# A minibinder for Prefoldin subunit 2

Our target is Prefoldin subunit 2: MSQQYTEVLQVKYNQYQSTINEINAKITQLKTDEEEHKIVLETLNKTPNERKCFRMVGGALIEKNVGETIPVLDVKLSNITKTVQSLTQELKKVIEEFENWKKEKHIKIIKQ

We start from this minibinder: DSIPDMFLSLDEDKALRALRRFRRLSLREKEEVVRSLVDYMSELAREGGEVTYVIFSKRQNEFSRMLLREMREKGGFRIQFLG

Here is the predicted structure of the unmutated complex.
């Protein structure tokens, strides 16, 4: 009874931590993606639109030009930015749920 | 018509078919396809010191690894990695 109750609390505690870590990891990965897209777009915006630009899509090579590539990457960047914002909001909600759950169950951080 | 021409597709579906056919080629044929593609890409913007921009995905396959190696050896490319 007491040992089983403590084990249930530990599982839920670990689940919260795992979820928070996964969201943080995804946000970090997406922010790297975001920065890389910004750098490429900065370079392309300084380049004449008619310049050839090849892009790998699905492991295959597609021939385009700079003018055709910029709007595609702008859309990708916008979507990455929106996803980062959405995940940041989700992270805040999960952290708040975790804090409320810890308070409700009188969880002490004494197992450290 | 030829396998290199299939890789220079503006159409993702044709490009994926070309990749599937590439996988069935002998090593010698794969090397010839890659060399032909790199030669074509390098000639498109050679005049006046221009460079050819190529944006790779971060996930590599046999085709992209062979392509990268040949492009780096030939020079004249601006290589970027996304996603």
């Amino acid at each position: 009874m007491s040992q089983q109750y403590t084990e249930v609390l530990q599982v839920k505690y670990n689940q919260y931590q795992s979820t928070i870590n996964e969201i943080n990891a995804k946000i970090t990965q997406l922010k790297t993606d975001e920065e890389e897209h910004k750098i490429v777009l900065e370079t392309l915006n300084k380049t004449p639109n008619e310049r050839k630009c090849f892009r790998m899509v699905g492991g295959a090579l597609i021939e385009k030009n700079v003018g055709e590539t910029i709007p595609v990457l702008d859309v990708k960047l916008s979507n990455i930015t929106k996803t980062v914002q959405s995940l940041t909001q989700e992270l805040k909600k999960v952290i708040e749920e975790f804090e409320n759950w810890k308070k409700e169950k009188h969880i002490k951080i004494i197992k450290q | 018509d030829s396998i290199p021409d299939m890789f220079l597709s503006l159409d993702e579906d044709k490009a994926l078919r070309a990749l599937r056919r590439f996988r069935r080629l002998s090593l010698r044929e794969k090397e010839e396809v890659v060399r032909s593609l790199v030669d074509y890409m390098s000639e498109l913007a050679r005049e006046g010191g221009e460079v050819t921009y190529v944006i790779f995905s971060k996930r590599q396959n046999e085709f992209s690894r062979m392509l990268l190696r040949e492009m780096r050896e030939k020079g004249g490319f601006r290589i970027q990695f996304l996603g």

All the structures and binding effects here are inferred by computation, and none is measured.

## The helices facing the target's strands

We compare each step with the best design so far, which we call the reference, and begin with E12V+L44I. Relative to the starting design, this pair is predicted to make an equivalent binder.

In the binder's second helix, Glu12 rests against the target's Val57 and Ile62, which the shorter valine only grazes. In its third helix, isoleucine at position 44 sits on the target's Lys52 and Phe54, just as leucine does. Neither change is kept.

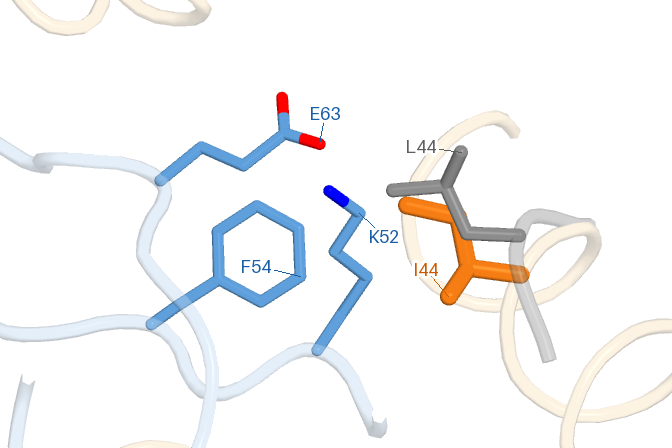
L44I beside the target's Lys52, Phe54 and Glu63, with the old side chain in gray, the new one in orange and target residues in blue. Each close-up shows one of several predicted models, with close polar atoms joined by dashes; only those that persist from model to model count as bonds in the text.

The E12I variant, set against the reference, is also modelled as an equivalent binder. Isoleucine keeps the contacts with the target's Val57 and Ile62, and the binder's Leu19 picks up the target's Ala60. A hydrophobic side chain looks a natural partner for this patch, yet it seems to offer no advantage over glutamate, whose carbon stem can pack there too. Glu12 stays.

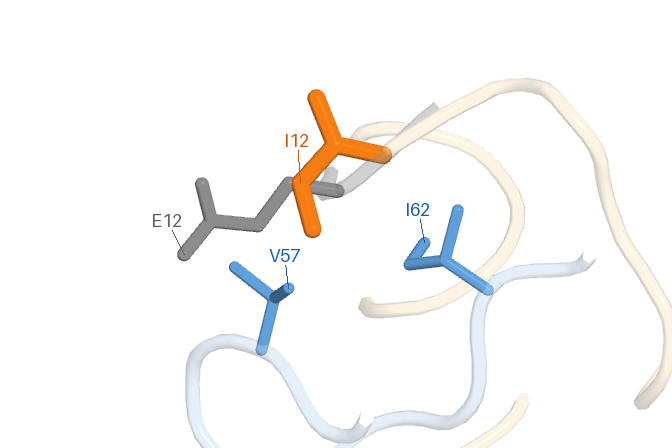
E12I with the target's Val57 and Ile62.

## Around the target's Glu36

Now we move to a binder loop. The K58Y variant, modelled in complex with the target, is seemingly a weaker binder than the reference. Lys58 forms a salt bridge with Glu36 on a target helix, which an uncharged tyrosine cannot do. That loss is a plausible cause, although the variant cannot be placed reliably enough for us to read its contacts. We keep the lysine.

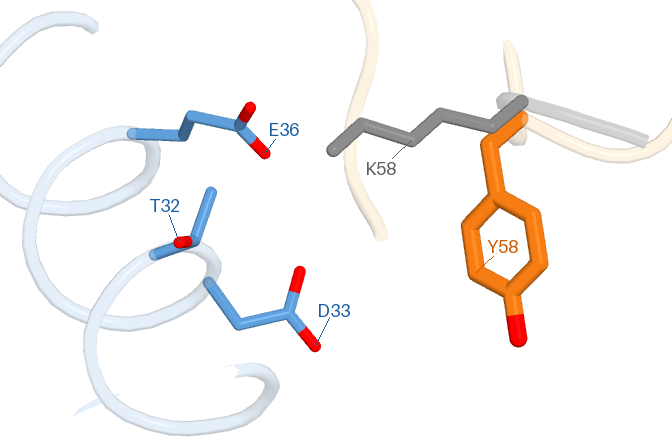
K58Y laid onto the earlier design's pose, near the target's Thr32, Asp33 and Glu36.

The next step is L82Y, in the binder's second strand. Here the change lowers predicted binding. Leu82 nestles among the target's Glu36, His37, Val40 and Leu73. With tyrosine there is no dependable model of the complex, so we can only suspect that its long, rigid ring and hydroxyl fit this site poorly. Leucine remains.

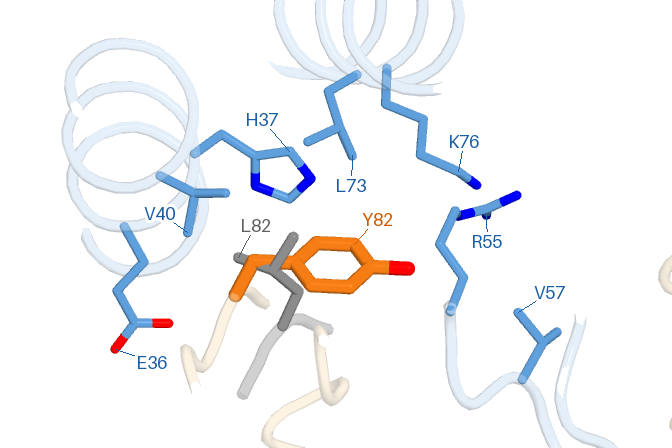
L82Y among the target's Glu36, His37, Val40, Arg55, Val57, Leu73 and Lys76.

What about K58R+R78Y? In the prediction, this pair underperforms the reference. Beforehand, the binder's Lys58 pairs with the target's Glu36, and Arg78, in the binder's second strand, brushes the target's Thr43. Afterwards, the binder's placement is uncertain. Arginine preserves the positive charge at position 58 but alters its reach and shape, while tyrosine removes a charge at 78. Either could be responsible, and we take neither forward.

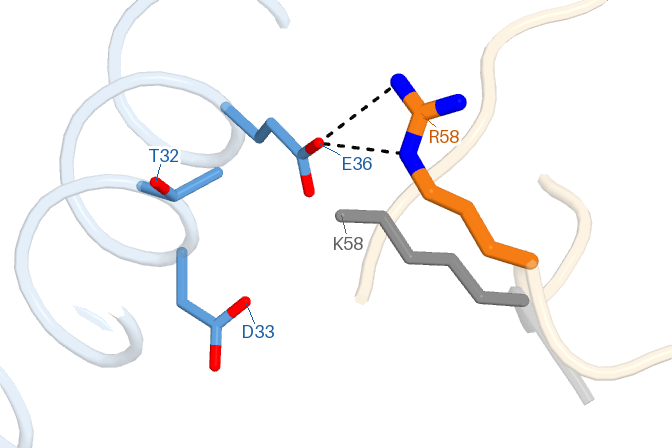
K58R near the target's Thr32, Asp33 and Glu36.

## The binder's third helix and the target's Phe54

Relative to the reference, Y40Q is expected to give an equivalent binder. The binder's Tyr40 lies against the target's Phe54 and hydrogen-bonds to its Glu63, whereas glutamine finds no lasting partner. Elsewhere, the binder's Phe7 gains a contact with the target's Leu61. Perhaps that compensates, or perhaps the tyrosine contributes less than its contacts suggest. The reference is unchanged.

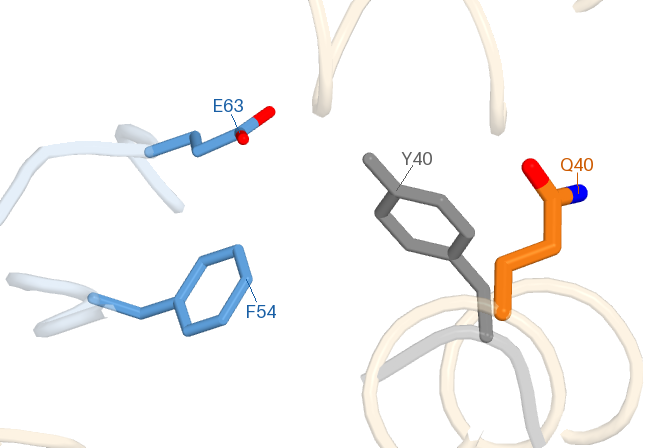
Y40Q with the target's Phe54 and Glu63.

One residue along, the M41W variant, set against the reference, is computed to be a weaker binder. The binder's Met41 fits against the target's Phe54 and Leu61, a hydrophobic surface to which a flexible, nonpolar chain can adapt. Tryptophan is much bulkier and may crowd the site, though we have no trustworthy arrangement of this variant to check. We set it aside.

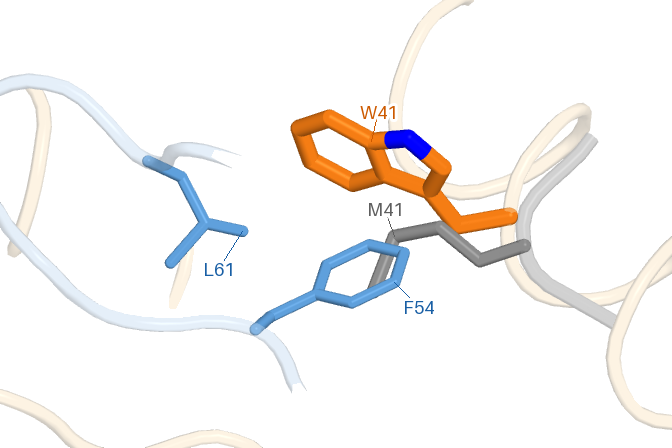
M41W beside the target's Phe54 and Leu61.

Suppose the side chain is small instead. The M41T variant, modelled with the target, seems a weaker binder than the reference. Again the complex is too uncertain to interpret. Threonine is short, branched and partly polar, so it probably cannot reach across the target's Phe54 and Leu61. Together, the two steps suggest that this position needs both length and pliability, and we retain methionine.

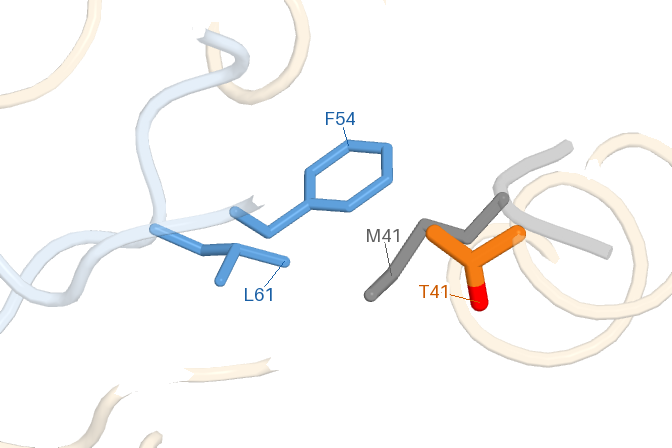
M41T beside the target's Phe54 and Leu61.

## The binder's second helix and C terminus

Next comes D13E+G83Q. Here the pair keeps predicted binding steady. Position 13, in the binder's second helix, has no persistent contact with the target as either aspartate or glutamate. At the binder's C terminus, Gly83 skims the target's Asp33, while Gln83 makes a backbone-mediated hydrogen bond with the target's Lys76. The extra bond brings no evident net benefit, and the pair is dropped.

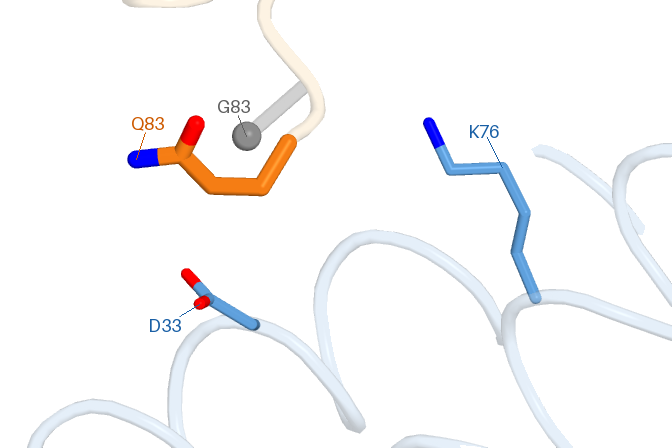
G83Q with the target's Asp33 and Lys76.

Relative to the reference, L19H makes for an equivalent binder in the calculation. Leucine and histidine, projecting from the binder's second helix, both lean on Gly59 in a target loop. Glycine offers only backbone to rest on, which may be why two quite different side chains serve equally well. Our reference is still the starting design.

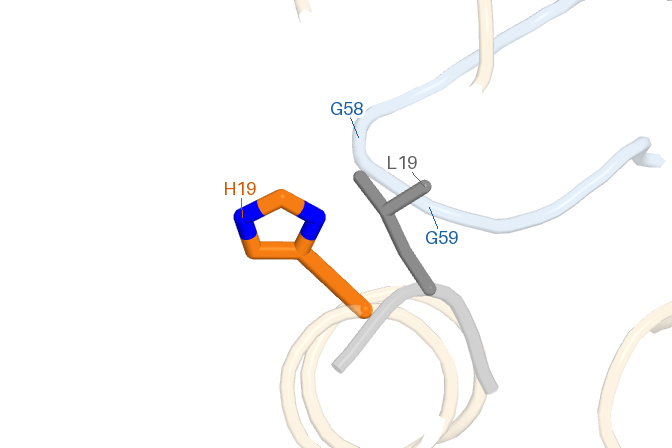
L19H next to the target's Gly58 and Gly59.

## The binder's first strand and surrounding helices

The Y53I variant, set against the reference, is predicted to be a stronger binder. Position 53 lies in the binder's first strand, and its backbone hydrogen-bonds to that of the target's Phe54 in both versions. What differs is the side-chain packing: tyrosine meets the target's Thr43 and Cys53, while isoleucine meets its Leu44 and Cys53.

Isoleucine branches close to the backbone, which suits a strand, and leucine gives it a more hydrophobic partner. Both may help. So may contacts that appear farther away, where the binder's Leu8 reaches the target's Leu61, and the binder's Ser9 and Leu10 form backbone hydrogen bonds with the target's Glu63 and Lys64, respectively. Y53I joins the reference.

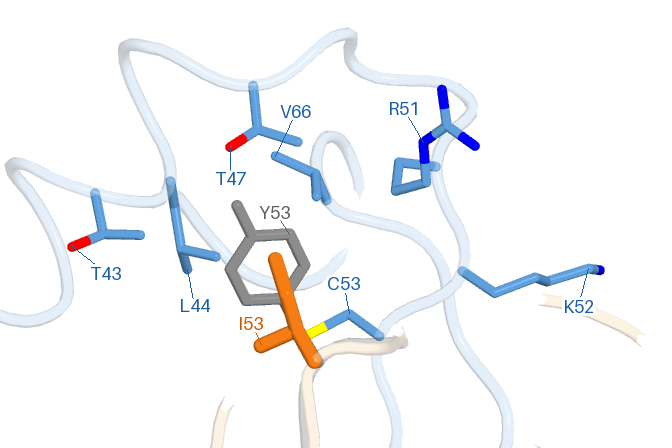
Y53I among the target's Thr43, Leu44, Thr47, Arg51, Lys52, Cys53 and Val66.

The A15L+L67M variant, modelled in complex, appears to be a weaker binder than this new reference. Ala15, in the binder's second helix, touches the target's Val57 and shares a backbone hydrogen bond with its Gly59. Leucine contacts the target's Ala60 instead. In the binder's fourth helix, Leu67 only brushes the target's Met56 and Leu61, while methionine settles against Met56.

The binder's Ser57 gains a backbone bond with the target's Met56, but the binder's Phe7 and Ser9 lose their backbone pairing along the target's Leu61 and Glu63. That disruption may be the cost, though we cannot assign it to either change. Both are discarded.

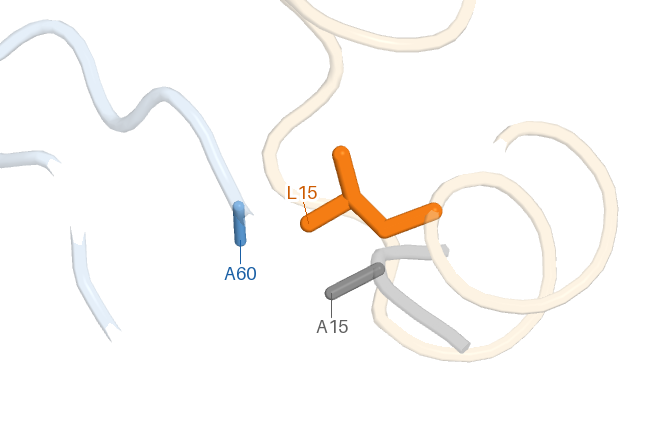
A15L near the target's Ala60, with the old binder laid onto the new pose.

## The binder's two strands

We turn to Q80F, in the second strand. Here the change raises predicted binding by a large margin. The binder's Gln80 contacts the target's Val40, and phenylalanine covers both Val40 and Thr43, about a helical turn apart. The binder's Arg78 meanwhile loses its contact with that threonine. A broad, nonpolar ring probably buries this face of the helix better than a polar amide does. The reference now carries Y53I+Q80F.

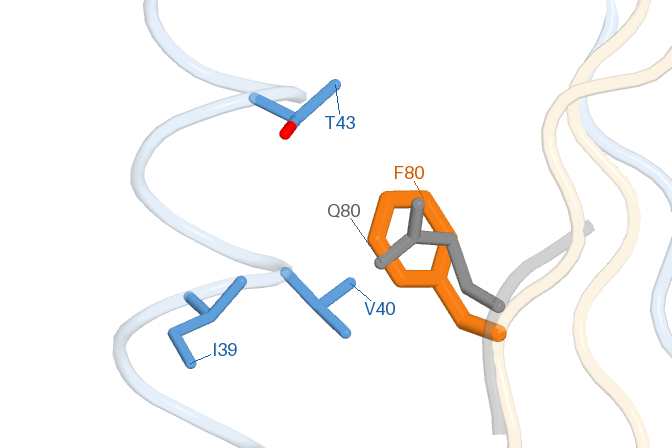
Q80F with the target's Ile39, Val40 and Thr43.

Back in the first strand, how does I53V stand? It is computed to fall far short of the reference. Valine is just one carbon smaller, yet it loses isoleucine's contacts with the target's Leu44 and Cys53, and rests on the target's Phe54 without the backbone hydrogen bond.

The neighbouring stretch of the binder rearranges too. Its Glu50 and Val51 give up their bonds to the target's Arg51, which bonds with the binder's Gly48 instead. Since valine also suits strands, isoleucine's advantage seems to lie in its reach and fit. We keep Ile53.

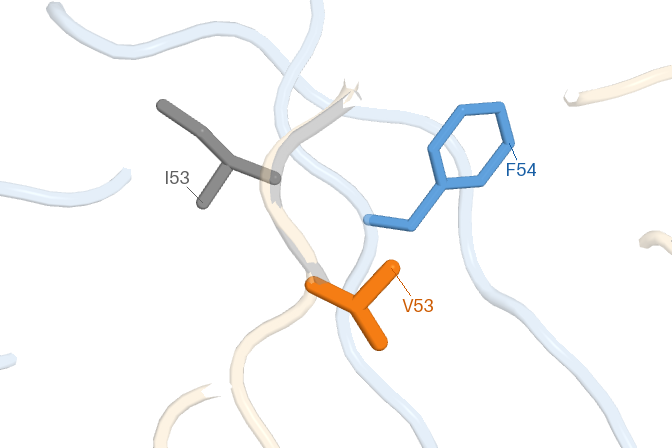
I53V near the target's Phe54, with the old binder laid onto the new pose.

Relative to the reference, F80L is predicted to make a much poorer binder. Leucine holds on to the target's Val40 but does not extend to its Thr43, and the binder's Leu8 loses contact with the target's Phe54. Being hydrophobic is apparently not enough at position 80, where the area covered may matter as well. Phenylalanine stays.

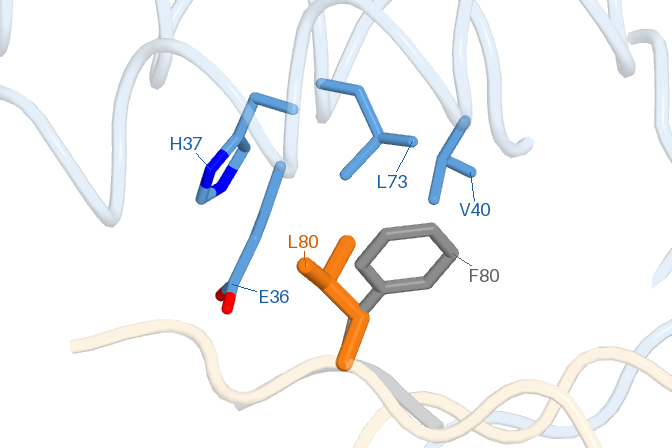
F80L near the target's Glu36, His37, Val40 and Leu73, with the old binder laid onto the new pose.

The F80M variant, set against the same reference, is modelled as a weaker binder. Methionine does reach both Val40 and Thr43 on the target, which may explain why the setback is smaller than with leucine. Its slender, flexible chain presumably covers them less well than a flat ring. The backbone bond between the binder's Ser9 and the target's Glu63 also disappears. Again we keep Phe80.

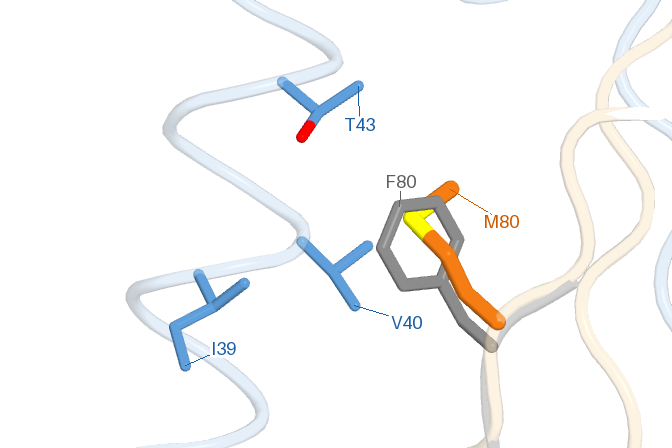
F80M with the target's Ile39, Val40 and Thr43.

Next door, the F81H variant, modelled with the target, is seemingly a far weaker binder than the reference. Both side chains only graze the target's Glu36, so direct contacts do not explain the result. Farther off, the binder's Glu50 and Val51 again lose their bonds to the target's Arg51, and the binder's Thr52 shifts from the target's Phe54 to its Cys53. Phe81 may support the binder's own fold in a way the more polar histidine cannot. We leave it in place.

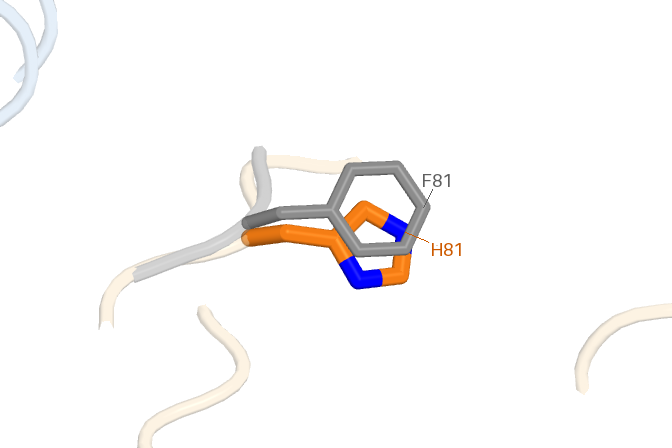
F81H, with no target residue close enough to be drawn.

## The loops flanking the binder's strands

Now take V51P+G83N. Here the pair raises predicted binding over the reference. In the loop entering the binder's first strand, proline preserves valine's backbone hydrogen bond with the target's Arg51 and may stiffen the chain. At the binder's C terminus, Gly83 has no stable contact in the reference. Asparagine rests against the target's Asp33, hydrogen-bonds to it, and adds a backbone-mediated bond with the target's Lys76. An amide is a reasonable partner for such a polar patch.

Elsewhere, the binder's Phe7 gains the target's Ala60 and Leu61, and the binder's Leu16 gains the target's Gly58. The binder's Leu8 and Ser9 let go of the target's Phe54 and Glu63, respectively. Neither change is tested alone, so the credit belongs to the pair, and both go forward.

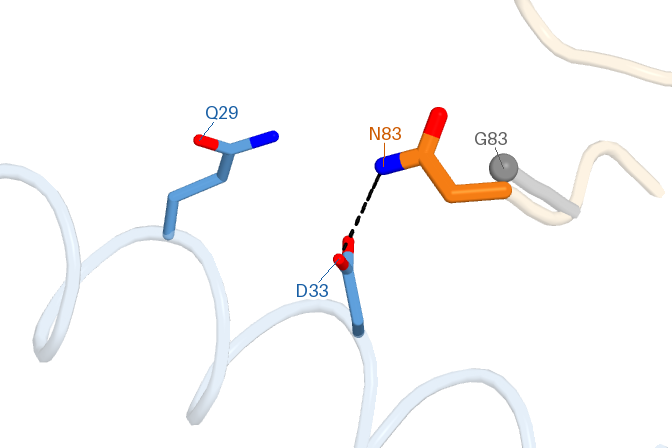
G83N with the target's Gln29 and Asp33.

## The interface as a whole

The best design of the series carries V51P+Y53I+Q80F+G83N. It is predicted to bind far better than the start, and its interface is modelled with confidence.

Here is its sequence: DSIPDMFLSLDEDKALRALRRFRRLSLREKEEVVRSLVDYMSELAREGGEPTIVIFSKRQNEFSRMLLREMREKGGFRIFFLN

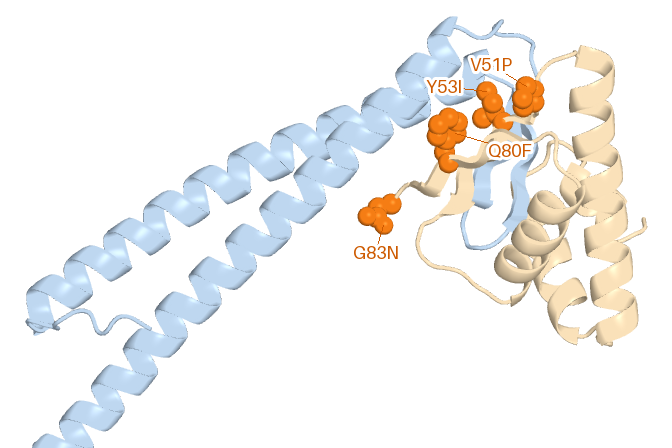
The whole final complex, with the target in pale blue, the binder in pale orange and the side chains that differ from the start as orange spheres.

So what does this target want? The predictions favor a binder strand that pairs, through positions 53 and 55, with the backbone of the target's Phe54 and Met56, surrounded by well-fitted hydrophobic side chains. Among those tried, that means isoleucine at binder position 53, reaching the target's Leu44, and phenylalanine at 80, spanning the target's Val40 and Thr43. It also means a leucine at 82 against the target's helices, and a flexible methionine at 41 over the target's Phe54 and Leu61.

Around that core, they favor keeping the binder's Lys58 opposite the target's Glu36, and installing Pro51 and Asn83 together. Binder positions 12, 19 and 40 appear more forgiving. The predictions argue against trimming the side chains at 53 or 80, putting tyrosine at 58 or 82, making 41 much bulkier or shorter, and introducing A15L+L67M or K58R+R78Y. They also favor leaving the binder's Phe81 alone, even though it scarcely meets the target.